# Designing a minibinder against a Bacillus mycoides head-tail connector protein

The target, possibly one domain of the full protein: MKDMLLQDVKSRLRITWDDEDAQLIKTIERGKAYLQNLCGTSFSFEQEDQVKQLLIERCRYEYNNALEDFEKNFRGELQRFIIDAALKERSKNETIQRNIS

The starting binder, a helical chain of 63 residues: DEESEEKAFRKILKLLKKVRKFVKEKEFQERLQGILDNIDKLSTEEIADKLKEIIDSVEKANQ

Co-folded model of the target and the binder:
């Protein structure tokens, strides 16, 4: 079964072979868990947005045995992402409120 | 130093888990937006300090 996110990660890494797909799927799932735990919320990772790009970059760092450097290199982006995610949760609630009235 | 930055980052993560309790309050949203608007000018320690001040203020008001 083809996973669009798997194909996006493989494209970013320039991987054209399938032998590592099981490993890459696990890397993707670890990345999803990491980002969702940081924000305390779930994402679909289907939108072309910041959270998808952070996932792909984390997968790249892990694939290249550099995962310990990901937070150091992306600390600013992660701080911005987490704060923005909290504010977007507020805006989502306000939109739902207006639609009900 | 890097150890201090990492500690401050972890403090930010803990404080932001509390943020969801207060996201509906307009004053909190405005102050949090203020942090975001200036985030490139703030150190990690300054962000953590500002978050704690906001959370403490809101927790006091809600008691």
């Amino acid at each position: 079964m083809k996973d669009m996110l798997l194909q996006d990660v493989k494209s970013r890494l320039r991987i054209t072979w399938d032998d590592e797909d099981a490993q890459l799927i696990k890397t993707i799932e670890r990345g999803k868990a990491y980002l969702q735990n940081l924000c305390g919320t779930s994402f679909s990772f289907e939108q072309e947005d910041q959270v998808k790009q952070l996932l792909i970059e984390r997968c790249r760092y892990e694939y290249n045995n550099a995962l310990e450097d990901f937070e150091k290199n992306f600390r600013g982006e992660l701080q911005r992402f987490i704060i923005d995610a909290a504010l977007k949760e507020r805006s989502k609630n306000e939109t739902i409120q207006r639609n009900i009235s | 130093d890097e150890e201090s930055e990492e500690k401050a980052f972890r403090k930010i993560l803990k404080l932001l888990k509390k943020v969801r309790k207060f996201v509906k309050e307009k004053e909190f949203q405005e102050r949090l937006q203020g942090i975001l608007d200036n985030i490139d000018k703030l150190s990690t320690e300054e962000i953590a300090d500002k978050l704690k001040e906001i959370i403490d203020s809101v927790e006091k008001a809600n008691q």

The target site is mostly helical. It includes charged E71, K72 and R75, a stretch where L78, I82, I83 and L87 lie among polar Q79, R80 and D84, and loops around G40 and R90.

All structures and effects on binding here are computational judgments of a modelled interface, not measurements. Each variant is made from the incumbent, the best design so far. Substitutions are always in the binder.

## Contacts of the first two helices

Binder E6 forms a salt bridge with target R75 but lies near like-charged E71, while binder V23 and Q29 rest against target R90. Is the E6M, V23F, Q29N variant expected to keep, gain or lose binding?

It is likely to lose binding. No reliable pose emerges, so the new contacts are unknown and no single substitution can be blamed.

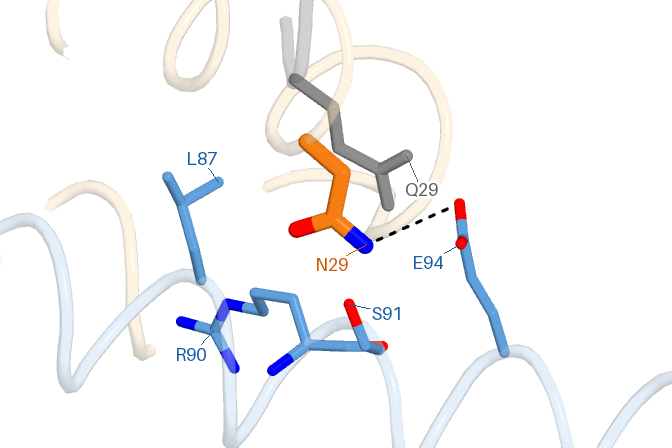
Q29N near target L87, R90, S91 and E94, with the old side chain gray, the new one orange and target residues blue. Here and below, any dashes link polar atoms that lie close in one sampled model; the text follows the consensus of the predictions, so the two can differ.

Binder R20 hydrogen-bonds to the backbone of target C39, binder Q29 leans on target R90, and binder L36 lies across target R80, I83 and D84. Is the predicted effect of R20K, Q29R and L36R beneficial, detrimental or neutral?

Beneficial, and this variant becomes the incumbent. K20 bonds to the backbone of target G40, and R29 adds a salt bridge to target E94. R36 keeps the leucine's contacts, reaches target L87 and pairs with D84, despite the positive R80 nearby. The new charge pairs plausibly help, though their shares cannot be separated.

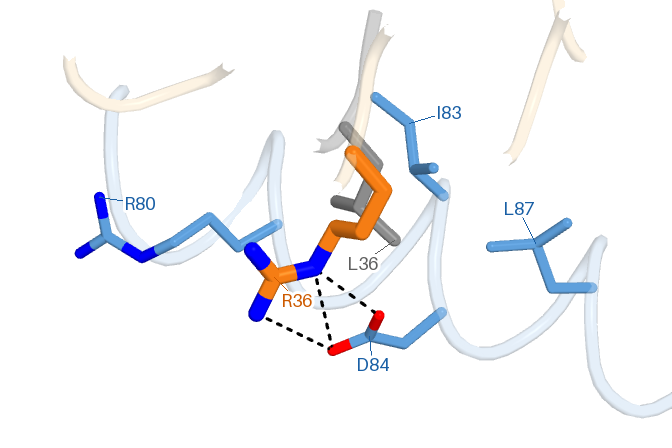
L36R among target R80, I83, D84 and L87.

Binder E5 grazes target R75, binder L13 packs against target L38, and binder D40 pairs with target R80. Do E5D, L13H and D40E push predicted affinity up or down?

Sharply down, with no dependable pose. Both acid swaps preserve charge, so the polar histidine at a hydrophobic contact is a natural suspect, but changing an acid's reach could matter too.

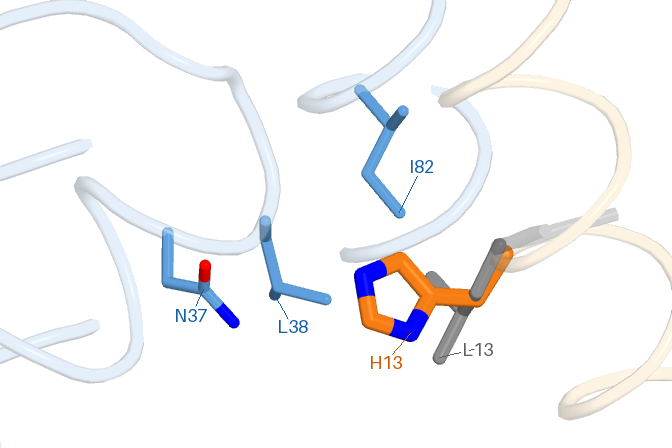
L13H near target N37, L38 and I82.

Binder V23, in the loop after helix 1, now only brushes target R90. Does V23A gain or lose predicted affinity?

Neither, and the incumbent stays. A23 makes no lasting target contact, which suggests that the valine contributes little.

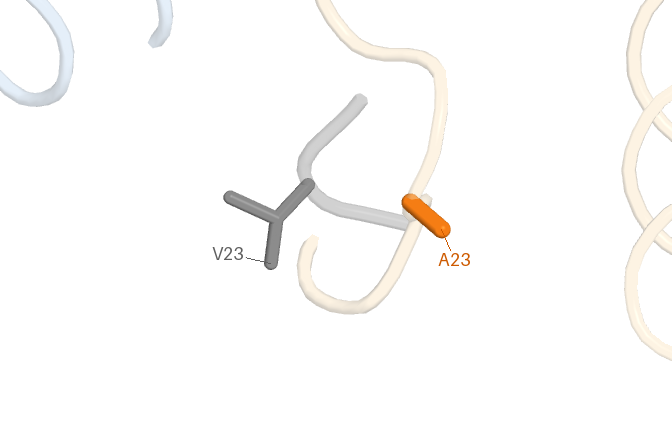
V23A, with the old binder laid onto the new pose and no target residue close enough to draw.

Binder L13 sits against target L38. Is L13F expected to keep, gain or lose binding?

It is likely to lose binding. F13 still touches L38 and also reaches target N37, so the contacts do not explain the loss. A rigid ring may fit this spot less well than leucine does.

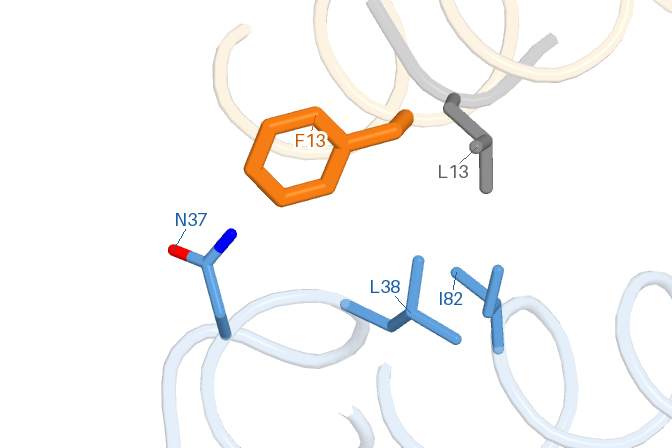
L13F beside target N37, L38 and I82.

## The charged contacts and target Q79

Binder E2 packs against target K72 and pairs with R75. Binder V23 skims target R90, and binder D40 pairs with target R80. Which label fits the prediction for E2G, V23A and D40L: beneficial, detrimental or neutral?

Detrimental. G2 and L40 hold no stable contact, and A23 just grazes target E89 and R90. Since V23A alone is neutral, the lost salt bridges are the likelier cause, even though binder E5 now pairs with R75.

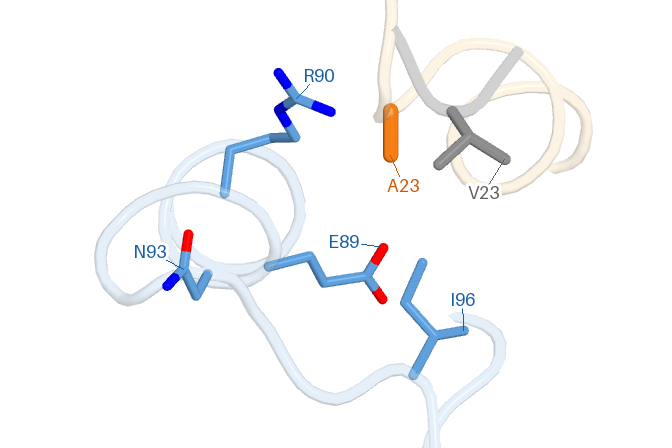
V23A near target E89, R90, N93 and I96.

Binder E2 engages target K72 and R75, binder F9 nestles among target E71, R75, L78 and Q79, and binder R10 pairs with target E71. Which way do E2V, F9H and R10E move predicted affinity?

Down. V2 hardly reaches R75, and E10 makes no lasting contact. H9 touches R75 and hydrogen-bonds to Q79 but leaves E71 and L78, while binder T44 loses its bond to Q79. Lost charge pairing and reduced packing could both contribute.

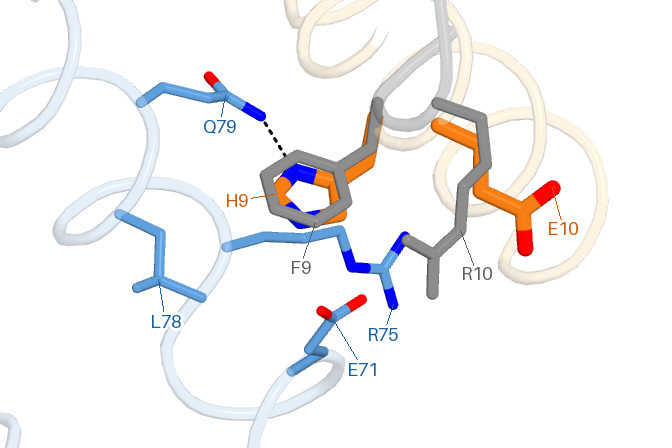
F9H and R10E near target E71, R75, L78 and Q79.

Binder T44, on helix 3, hydrogen-bonds to target Q79. Does T44S gain or lose predicted affinity relative to the incumbent?

It gains, and becomes the incumbent. S44 makes only marginal contact with Q79, so its own contacts do not explain the gain. Binder K20 picks up a bond to the backbone of target C39, perhaps reflecting a small shift in fit.

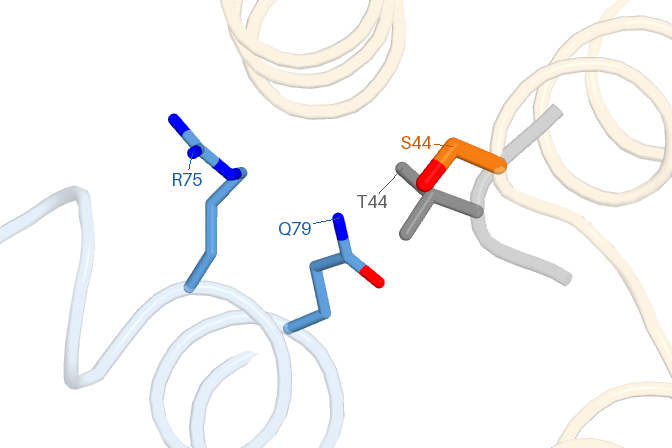
T44S near target R75 and Q79.

## The hydrophobic face and its borders

Binder F9 packs among target E71, R75, L78 and Q79, and binder K24 has no regular partner. Binder R36 spans target R80, I83 and L87 and pairs with D84. Should F9H, K24E and R36E be expected to keep, gain or lose binding?

A large loss is likely. The binder adopts a different pose, with H9 and E36 off the target and E24 against target R75. Weakening the ring's packing while placing an acid by target D84 may undo the original arrangement.

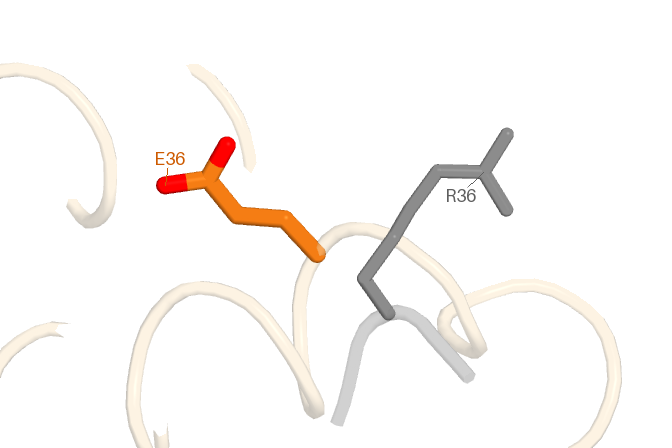
R36E, with the old binder laid onto the new pose and no target residue near enough to draw.

Binder E6 now just brushes target R75. Binder F9 still occupies its site by target L78, and binder R36 lies over target I83 and pairs with D84. Are E6Q, F9L and R36V predicted to be beneficial, detrimental or neutral?

Strongly detrimental, and no trustworthy pose is found. Leucine offers less surface than phenylalanine, and valine has neither arginine's reach nor its charge. Either change might destabilize the complex.

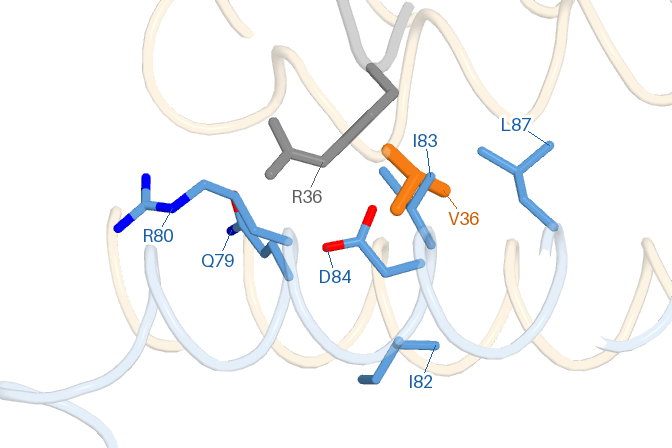
R36V, with the variant laid onto the earlier design's pose, near target R80, I83, D84 and L87.

Binder L16 packs against target I82 and I83, while binder K26 and R31, on helix 2, have no consistent target contact. Do L16M, K26P and R31Q send predicted affinity up or down?

Up, and all three are carried forward. M16 keeps the same partners, P26 and Q31 stay off the target, and binder S44 now hydrogen-bonds to target Q79. Flexible methionine may settle better on the isoleucines, or proline may steady the start of helix 2, but the contacts do not settle the cause.

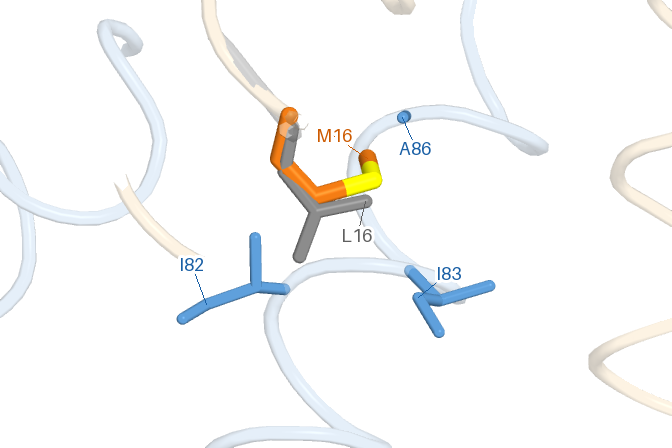
L16M against target I82, I83 and A86.

## Around target R75

Binder E6 has only a glancing contact with target R75. Does E6Q alone gain or lose predicted affinity?

Neither, so the incumbent stands. Q6 hydrogen-bonds to target E71 and R75 without evident benefit. This tolerance suggests that F9L, R36V or both drove the earlier loss in the variant containing E6Q.

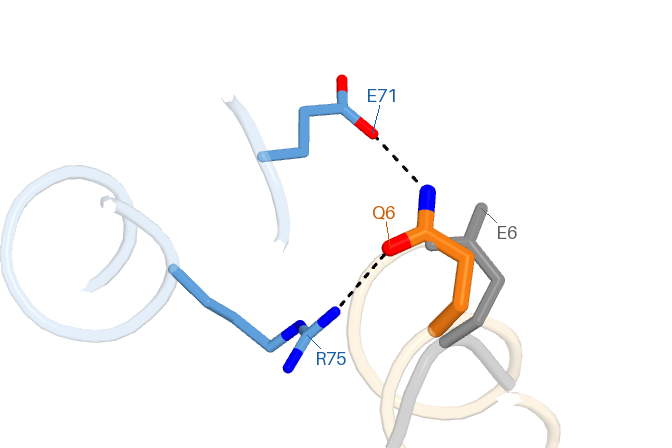
E6Q beside target E71 and R75.

Binder E2 rests on target K72 and forms a salt bridge with R75. Is E2I expected to keep, gain or lose binding?

It is likely to lose binding. I2 makes no stable target contact. This basic patch appears to favor an acid, which also fits the losses in the variants containing E2G and E2V.

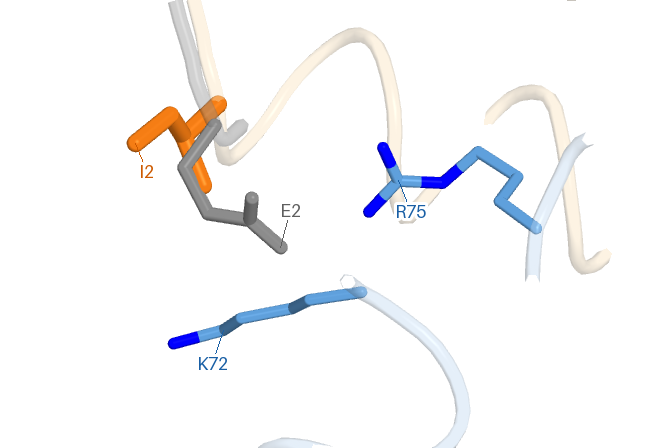
E2I near target K72 and R75.

Binder E5 packs against target R75, binder I39 against target R80, and binder S44 hydrogen-bonds to target Q79. Would the prediction label E5K, I39L and S44T beneficial, detrimental or neutral?

Neutral, and none is kept. K5 only skims R75, L39 still meets R80, and T44 bonds to Q79 while touching R75. These positions may be tolerant, or opposing effects may cancel, so serine's earlier advantage need not hold in every setting.

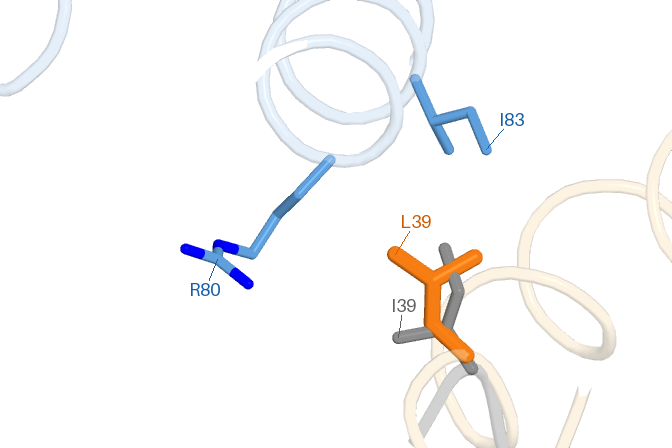
I39L beside target R80 and I83.

## From target L78 to the R90 loop

Binder F9 packs among target E71, R75, L78 and Q79, binder M16 covers target I82 and I83, and binder K24 grazes target R90. Do F9N, M16R and K24Y raise or lower predicted affinity?

They lower it. N9 touches R75 and bonds to Q79 but leaves E71 and L78. R16 gives up I83, packing on target L38 and I82 and bonding to the N37 backbone. Y24 bonds to target E89 and rests on R90. Along helix 1, R10 loses its salt bridge and L13 leaves target L38, although E6 pairs with target K72. The new polar contacts apparently fail to make up for the disturbed packing.

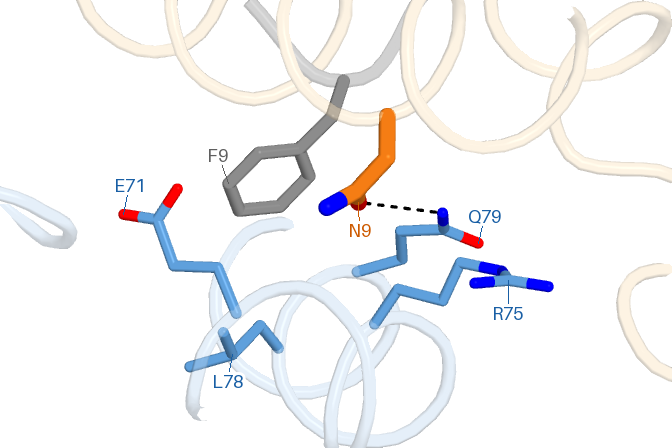
F9N near target E71, R75, L78 and Q79.

Binder K24 lies at the fringe of target R90. Does K24Q gain or lose predicted affinity?

Neither, and the incumbent remains. Q24 touches R90 just as lightly, so the charge here seems to matter little.

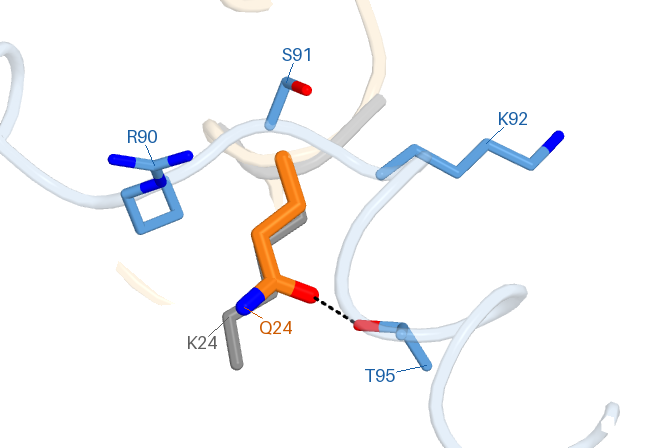
K24Q near target R90, S91, K92 and T95.

Binder K24 brushes target R90, binder E25 has no regular partner, and binder L32 packs against target I83 and L87. Is the K24Q, E25L, L32Q variant expected to keep, gain or lose binding?

It is likely to lose a great deal. Q24 grazes target N93, and the backbones of binder V23 and L25 bond to target R90. Q32 keeps L87 but loses I83, and binder R29 loses a bond to the L87 backbone. With K24Q neutral alone, a polar amide on the hydrophobic face is the likeliest cause, though E25L may contribute.

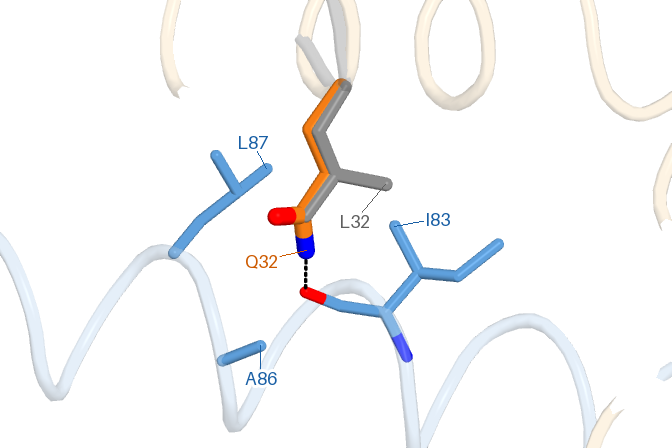
L32Q beside target I83, A86 and L87.

## What this target wants from a binder

The best design carries L16M, R20K, K26P, Q29R, R31Q, L36R and T44S. It has a confidently modelled interface and is predicted to bind far better than the start.

Its sequence: DEESEEKAFRKILKLMKKVKKFVKEPEFREQLQGIRDNIDKLSSEEIADKLKEIIDSVEKANQ

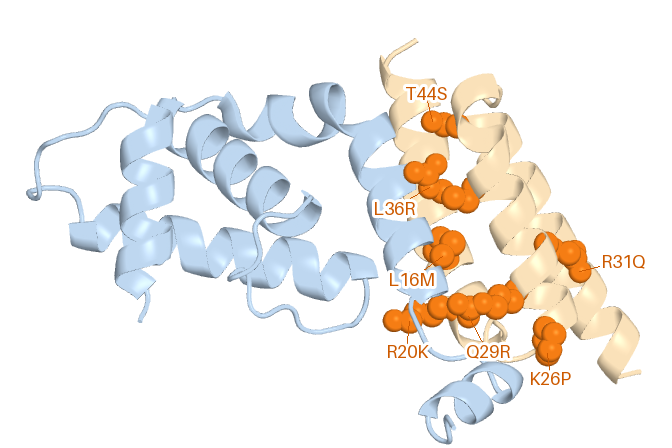
The final complex, with the target pale blue, the binder pale orange and side chains that differ from the start as orange spheres.

The predictions favor a hydrophobic center: binder F9 by target L78, leucine rather than phenylalanine at binder 13 against target L38, binder M16 on target I82 and I83, and binder L32 on target I83 and L87. Every variant replacing F9 or L32 fares worse, though always with other substitutions present.

Around that center, they favor complementary charges, most clearly an acid at binder 2 for target R75. Binder R10, R29 and R36 pair with target E71, E94 and D84, respectively. Binder K20 bonds to the backbone of target C39 and G40, and a small hydroxyl side chain at binder 44 suits target Q79. Binder 6, 23 and 24 tolerate the mild changes tested alone.

The predictions argue against polar residues in the hydrophobic center, removing the acid at binder 2, and a short or acidic side chain at binder 36. Extra contacts alone do not ensure better predicted binding.